Editing a minibinder against the YjeF N-terminal domain of Nnr

The target is the YjeF N-terminal domain of the bifunctional NAD(P)H-hydrate repair enzyme Nnr from Gloeobacter violaceus.

Target sequence: VQQLEAALFAAGMPVEALMEKAGLRLAAAIAADYPAGGYPRVGVLVGPGHNGGDALVVARELWLVGRSVQVFCPRPPIKPLARAHLDYFQSLGGRVHTGAVPEEPGVDLWVDGLFGFGLERPVAEPYAGLMAQVNASGVPVAAVDLPSGLSSETGEALGGLAVRAARTYCLGLWKRGLWQDAALDWLGVPVRLEIGFSEAQVR

Starting binder sequence: NREFYETILRGLEDQLSIVQAILKQAEDDLANGIGDPELNKLIIRLSRDIIAWVKRRMPEVKAKLQ

In silico complex, binder last:
Amino acid sequence: VQQLEAALFAAGMPVEALMEKAGLRLAAAIAADYPAGGYPRVGVLVGPGHNGGDALVVARELWLVGRSVQVFCPRPPIKPLARAHLDYFQSLGGRVHTGAVPEEPGVDLWVDGLFGFGLERPVAEPYAGLMAQVNASGVPVAAVDLPSGLSSETGEALGGLAVRAARTYCLGLWKRGLWQDAALDWLGVPVRLEIGFSEAQVR
Amino acid sequence: NREFYETILRGLEDQLSIVQAILKQAEDDLANGIGDPELNKLIIRLSRDIIAWVKRRMPEVKAKLQ
């Protein structure tokens, strides 16, 4: 799936445009499923890669319409595009936390942007502790692309730890791991967000 | 459980529909000389691999629903 998506986008979709498109659709879907009246305070978990970048676009869009948004980013994103989105969110006055999450963080909805496809090893600290805390919080989780810690191929929680999603917003093509028996306890309600494959391919 | 496998079956059917459309477009593009032919050939091969996997998984899921 990842190779097919890469091949399709190599034909003409810049990664910056793709992240913006995916993030906008993701923000709209999350806002519709978790409206401010029931979920006034959003916590966005940001990992080091492009999954974190997608989540930061969500954070930006919710922030710009007046939603209470806090970003939890234990380490600066490694990928330049994700880093740019973090910096821009801060420039808009958005609050970013780099330390430990308080026991009572003031969050009614988690957006899980820690890790997506390509994870091959169990999640290490500082992310593993954060994931465990999120799972223990009783607060619903909207997972970006995949629940963090889940294998995109097998659906197994690597090292026995993944984020337990209420909903998983799969970006583009379905990942094989979502359809494995091992994914049952982590996936929640799966939602697919079209990011332009159908439109591009039916021209 | 049954609800889980119903969700899987719907997801597999959706993936099949999506990737079959991608395959058809790439085959048409290759035949009509549209785009990079080596990229279209790669898309065709990768699409067929995904379709084959989905078609192998579907009977396993359907058996769980009986």
């Amino acid at each position: 799936v990842q190779q097919l998506e890469a091949a399709l986008f190599a034909a003409g979709m810049p990664v910056e445009a793709l992240m913006e498109k995916a993030g906008l659709r993701l923000a709209a879907a999350i806002a519709a499923d978790y409206p401010a009246g029931g979920y006034p305070r959003v916590g966005v978990l940001v990992g080091p890669g492009h999954n974190g970048g997608d989540a930061l676009v969500v954070a930006r869009e919710l922030w710009l319409v007046g939603r209470s948004v806090q970003v939890f980013c234990p380490r600066p994103p490694i990928k330049p595009l994700a880093r740019a989105h973090l910096d821009y969110f801060q420039s808009l006055g958005g609050r970013v936390h780099t330390g430990a999450v308080p026991e009572e963080p003031g969050v009614d909805l988690w957006v899980d942007g820690l890790f997506g496809f390509g994870l091959e090893r169990p999640v290490a600290e500082p992310y593993a502790g954060l994931m465990a805390q999120v799972n223990a919080s009783g607060v619903p989780v909207a997972a970006v692309d995949l629940p963090s810690g889940l294998s995109s191929e097998t659906g197994e929680a690597l090292g026995g730890l993944a984020v337990r999603a209420a909903r998983t917003y799969c970006l583009g093509l379905w990942k094989r791991g979502l359809w494995q028996d091992a994914a049952l306890d982590w996936l929640g309600v799966p939602v697919r967000l079209e990011i332009g494959f159908s439109e591009a391919q039916v021209r | 459980n049954r609800e889980f496998y119903e969700t899987i079956l719907r997801g597999l059917e959706d993936q099949l529909s999506i990737v079959q459309a991608i395959l058809k477009q790439a085959e048409d593009d290759l035949a009509n000389g549209i785009g990079d032919p080596e990229l279209n050939k790669l898309i065709i091969r990768l699409s067929r691999d995904i379709i084959a996997w989905v078609k192998r998984r579907m009977p396993e899921v359907k058996a769980k629903l009986q």

Nothing here is measured in a laboratory: every structure is a computer prediction, and every effect is judged from the modelled interface.

1. What happens when Ile8Leu moves a side-chain branch in the binder's first helix? Prediction: The edit is expected to reduce affinity. Both isomers rest against target Trp179, but contacts shift elsewhere. Binder Phe4, Ile18 and Ile43 lose their packing with target Asp181, Arg192 and Ala7, respectively, and gains such as a salt bridge from binder Asp29 to target Arg203 do not compensate. Leucine's shape may seat the helix less comfortably beside the indole ring. The starting sequence remains the working design.

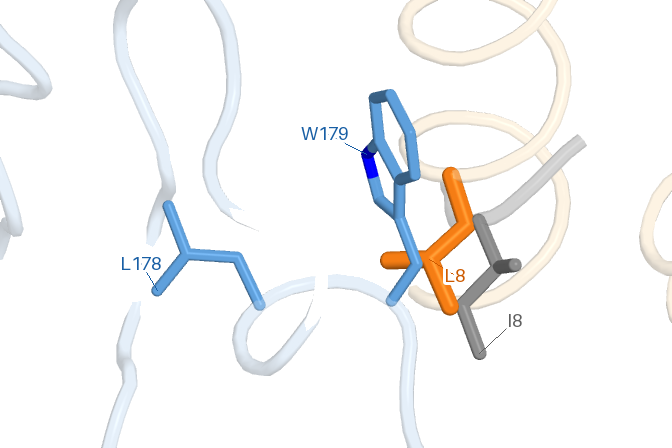
Ile8Leu beside target Leu178 and Trp179, with the old side chain in gray, the new one in orange and target residues in blue. The close-ups each come from a single predicted structure, whose polar contacts are dashed; the text counts only contacts that most of the models share.

2. What if Ile8Ala trims the same side chain to a methyl group? Prediction: Predicted affinity rises. Alanine still touches target Trp179, as isoleucine does, and no contact changes elsewhere. Taken with the leucine mutant, this suggests that space is limited here and that a small residue meets the ring with less crowding. Ala8 enters the working design.

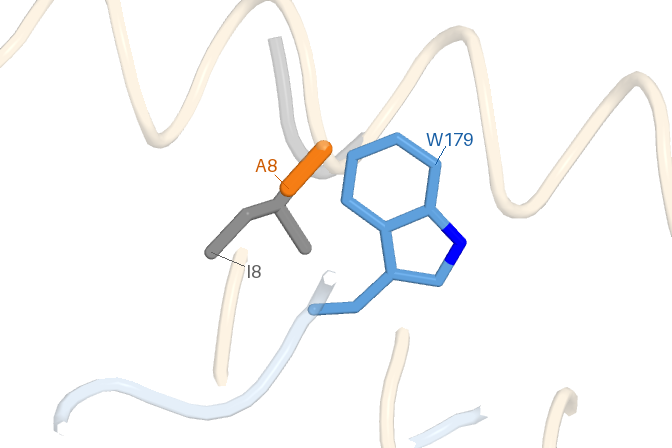
Ile8Ala next to target Trp179.

3. How does the first helix respond to Phe4Asn/Asp14Glu? Prediction: The pair is predicted to strengthen binding. Binder Phe4 lies against target Trp179, Gln180, Asp181 and Leu184, whereas asparagine keeps the Leu184 contact and hydrogen bonds to target Asp185. Binder Tyr5 now also reaches that leucine. At binder position 14, glutamate preserves the hydrogen bond to target Trp174 and the salt bridge to target Arg192, and its longer chain adds packing against the arginine. Either edit could be responsible, and both are carried forward.

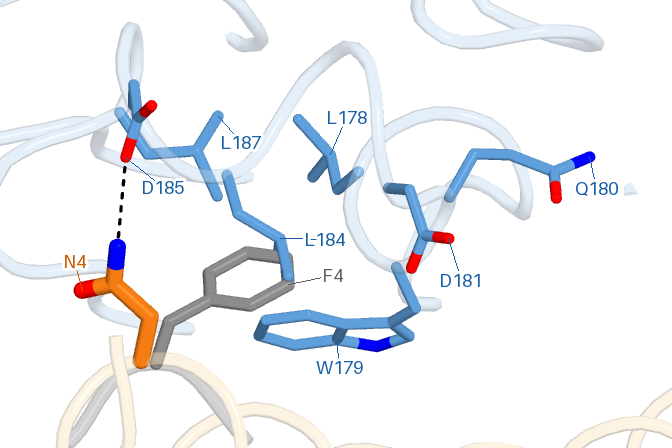
Phe4Asn among target residues including Trp179, Asp181, Leu184 and Asp185.

4. Does it matter if Gln25Arg/Ala63Lys puts a positive charge on each helix? Prediction: Predicted affinity is about the same. On the first helix, Arg25 keeps glutamine's contact with target Val202 and adds a hydrogen bond to its backbone. Position 63, on the second, has no lasting contact as alanine or lysine. An exposed hydrogen bond competes with water, which may be why it brings so little. Neither edit is kept.

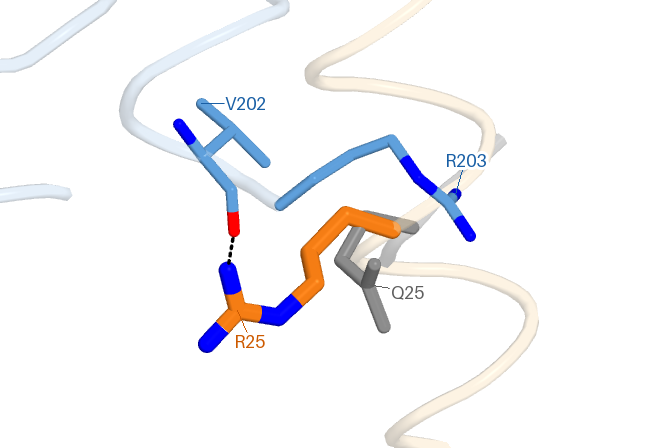
Gln25Arg near target Val202 and Arg203.

5. What does Leu12Ile, another exchange of isomers in the first helix, do? Prediction: The predicted effect is negative. Either residue touches target Trp179, but in the mutant binder Thr7 loses contact with that ring, even as new hydrogen bonds link the backbone of binder Gly11 to target Trp174 and binder Ser17 to target Glu199. Branching closer to the backbone may disturb the fit around the indole. The working design keeps Leu12.

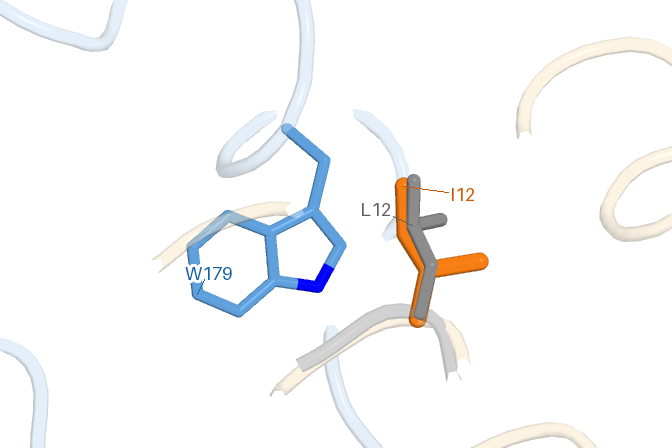
Leu12Ile alongside target Trp179.

6. Suppose Tyr5Lys places a positive charge early in the first helix: what follows? Prediction: Predicted affinity falls sharply. Binder Tyr5 hydrogen bonds to target Asp181 and lies against both it and target Leu184. Lysine forms a salt bridge with the aspartate and still touches the leucine, but binder Asn4 loses its hold on target Leu184 and Asp185, and binder Thr7 leaves target Trp179. The ring seems to position this whole end of the helix in a way a flexible chain cannot. Tyr5 stays.

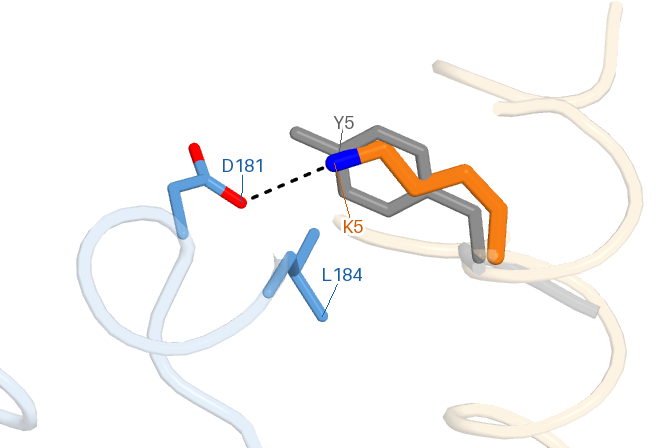
Tyr5Lys with target Asp181 and Leu184.

7. In the second helix, what comes of exchanging a ring for an acid with Trp53Asp? Prediction: This is predicted to weaken binding. Binder Trp53 rests against target Arg176. Aspartate stays in contact and adds a salt bridge, but binder Arg56 now sits close to the same positively charged target residue. That repulsion, along with the loss of a broad aromatic surface, plausibly outweighs the new charge pair. The edit is dropped.

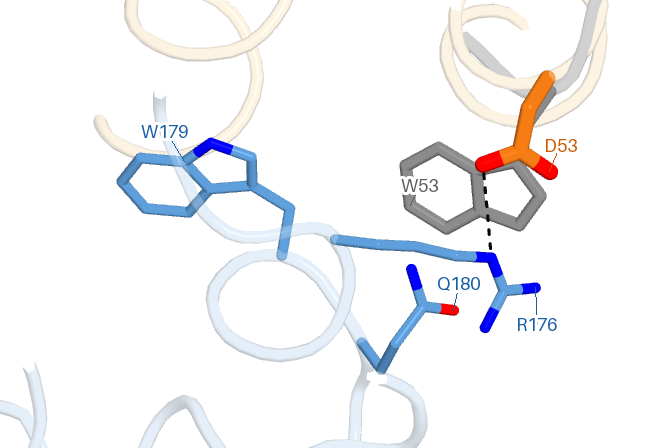
Trp53Asp near target Arg176, Trp179 and Gln180.

8. And if Trp53Tyr puts a different ring there? Prediction: Predicted affinity is lower than in the working design. Tyrosine keeps the contact with target Arg176 and adds hydrogen bonds to its backbone and to target Gln180, while binder Arg56 again approaches the target arginine. Both replacements gain polar contacts and still fare worse, which suggests that the large indole face matters more here. Trp53 is retained.

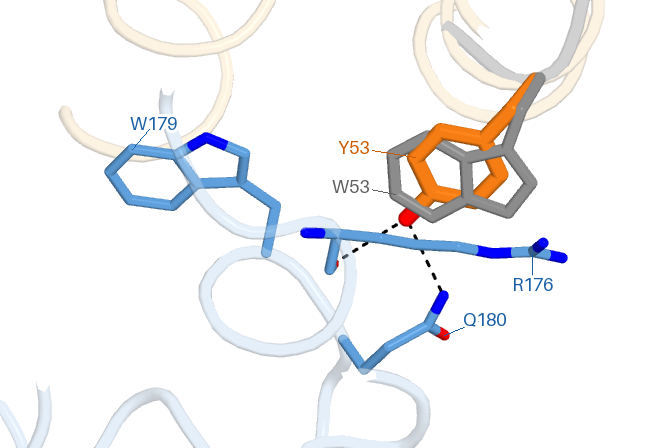
Trp53Tyr with target Arg176, Trp179 and Gln180.

9. What is the effect of Asn4Tyr, which returns a ring to the start of the first helix? Prediction: Expected affinity hardly moves. Tyrosine gives up asparagine's hydrogen bond to target Asp185, bonds instead to the backbone of target Leu178 and Gln180, and touches target Trp179 as well as Leu184. Meanwhile binder Tyr5 loses its packing against target Asp181 and Leu184. The neighbouring rings may compete for the same surface, so that gains and losses cancel. Asn4 remains.

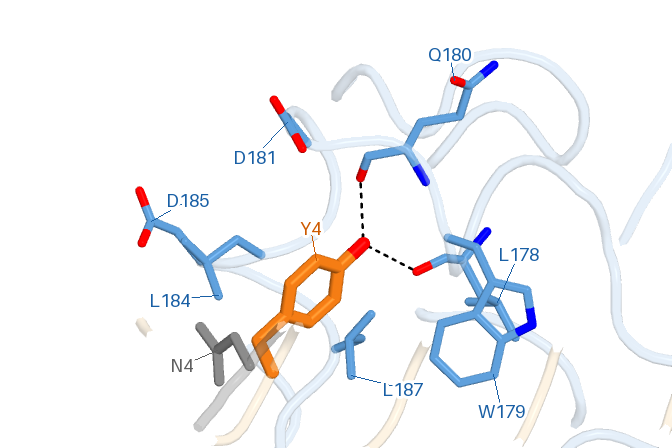
Asn4Tyr amid target residues including Leu178, Trp179, Gln180, Leu184 and Asp185.

10. How does Asn40Tyr, in the second helix, affect the design? Prediction: Binding is predicted to be essentially unchanged. Neither side chain makes a persistent contact with the target, and neighbouring binder Leu39 merely trades target Ala10 for Ala11. Added bulk presumably offers little where it has no partner. The working design keeps Asn40.

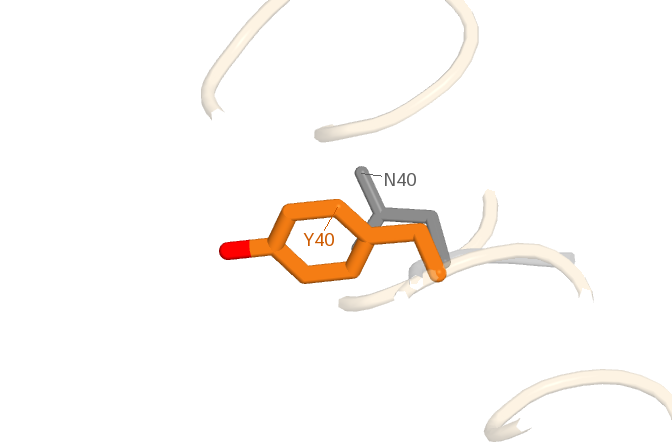
Asn40Tyr, with no target residue close enough to be drawn.

11. What if Tyr5Ile gives the first helix a branched, nonpolar residue? Prediction: The edit is expected to reduce affinity greatly. Tyrosine's hydrogen bond to target Asp181 and its packing with Asp181 and Leu184 vanish, and isoleucine finds no stable partner. As in the lysine mutant, binder Asn4 loses its contacts and binder Thr7 parts from target Trp179. Neither charge nor hydrophobicity alone appears to replace a ring carrying a hydroxyl. Tyr5 is kept.

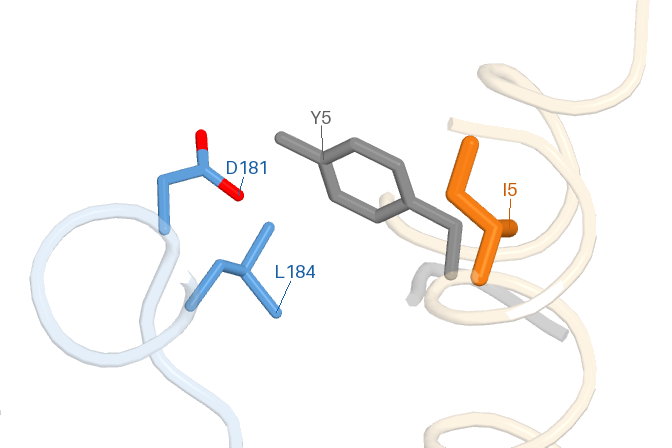
Tyr5Ile beside target Asp181 and Leu184.

12. What does Ile50Glu do by putting an acid at a nonpolar position in the second helix? Prediction: Predicted affinity is slightly higher. Binder Ile50 touches target Val1 and Leu4. Glutamate keeps the valine contact and forms a salt bridge with target Arg176, though both it and binder Ile43 lose touch with target Leu4. The charge pair, made here with binder Trp53 still in place, probably just outweighs the lost packing. Glu50 joins the working design.

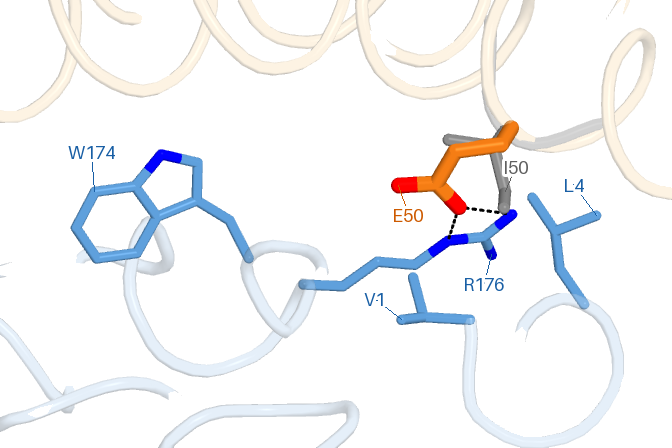
Ile50Glu among target Val1, Leu4, Trp174 and Arg176.

13. How does Glu14Ile/Ala21Thr play out in the first helix? Prediction: Together the edits are predicted to weaken binding. Binder Glu14 hydrogen bonds to target Trp174 and pairs with target Arg192, whereas isoleucine only grazes them. Binder position 21 goes from brushing target Gln201 to resting against target Val202. The lost polar bonds are the likelier cause, although this mutant cannot separate the edits. Both are discarded.

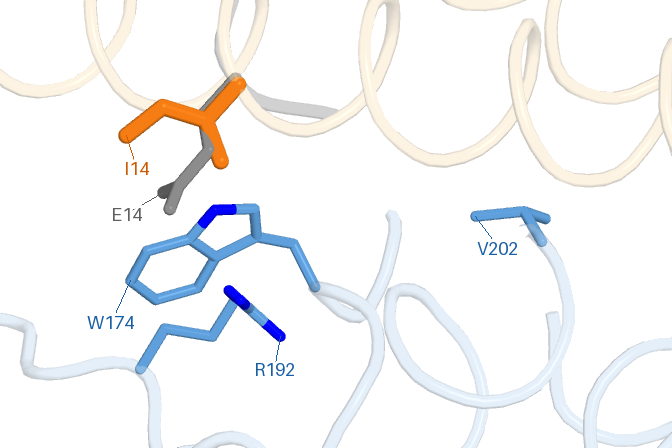
Glu14Ile with target Trp174, Arg192 and Val202.

14. What happens when Glu14Gln swaps that acid for an amide of similar size? Prediction: The predicted effect is about neutral. Glutamine keeps the hydrogen bond to target Trp174 but has no salt bridge with target Arg192. This hints that the hydrogen bond matters more than the charge, though new contacts from binder Ser17 and Ala21 to target Glu199 may mask a cost. Glu14 stays.

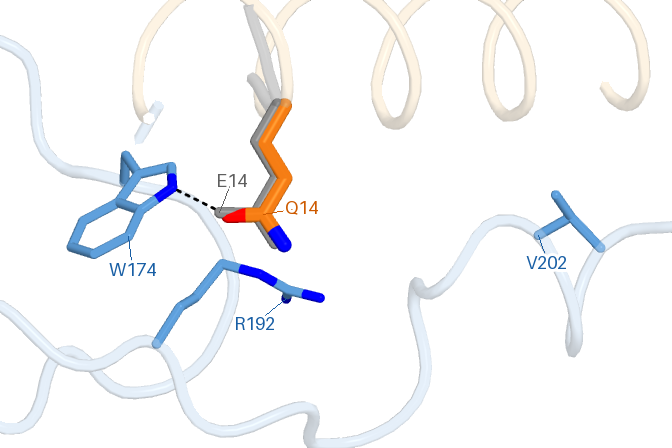
Glu14Gln near target Trp174, Arg192 and Val202.

The best design overall carries Phe4Asn/Ile8Ala/Asp14Glu/Ile50Glu. Its predicted affinity is far higher than that of the starting binder, and its interface is modelled with confidence.

Final binder sequence: NRENYETALRGLEEQLSIVQAILKQAEDDLANGIGDPELNKLIIRLSRDEIAWVKRRMPEVKAKLQ

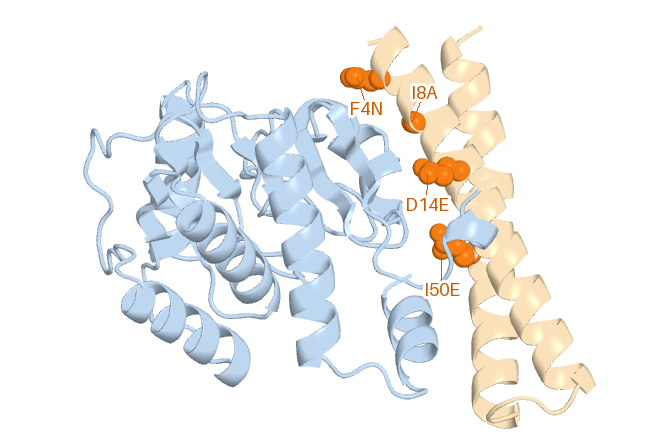
The whole final complex, with the target in pale blue, the binder in pale orange and the side chains that differ from the start as orange spheres.

So what does this target want from a binder? On the first helix, the predictions favor tyrosine at position 5 against target Asp181 and Leu184, and a small alanine at 8 with leucine at 12 around target Trp179. Binder position 14 appears to need a hydrogen-bonding partner for target Trp174, either glutamate or glutamine, while position 4 accepts asparagine or tyrosine.

On the second helix, they favor tryptophan at 53 and, slightly, glutamate at 50, both facing target Arg176. Other modelled contacts go untested: binder Gln15 meets target Trp174, binder Arg57 pairs with target Asp181, and the binder's nonpolar residues at 22, 39, 42, 43 and 46 cover the target's N-terminal helix.

The predictions argue against replacing binder Tyr5 or Trp53 merely to gain a polar bond, against bulk at position 8 or isoleucine at 12, and probably against a nonpolar residue at 14. They show no benefit from the mutants that add charge or bulk at positions 40 and 63, which lack steady contact with the target.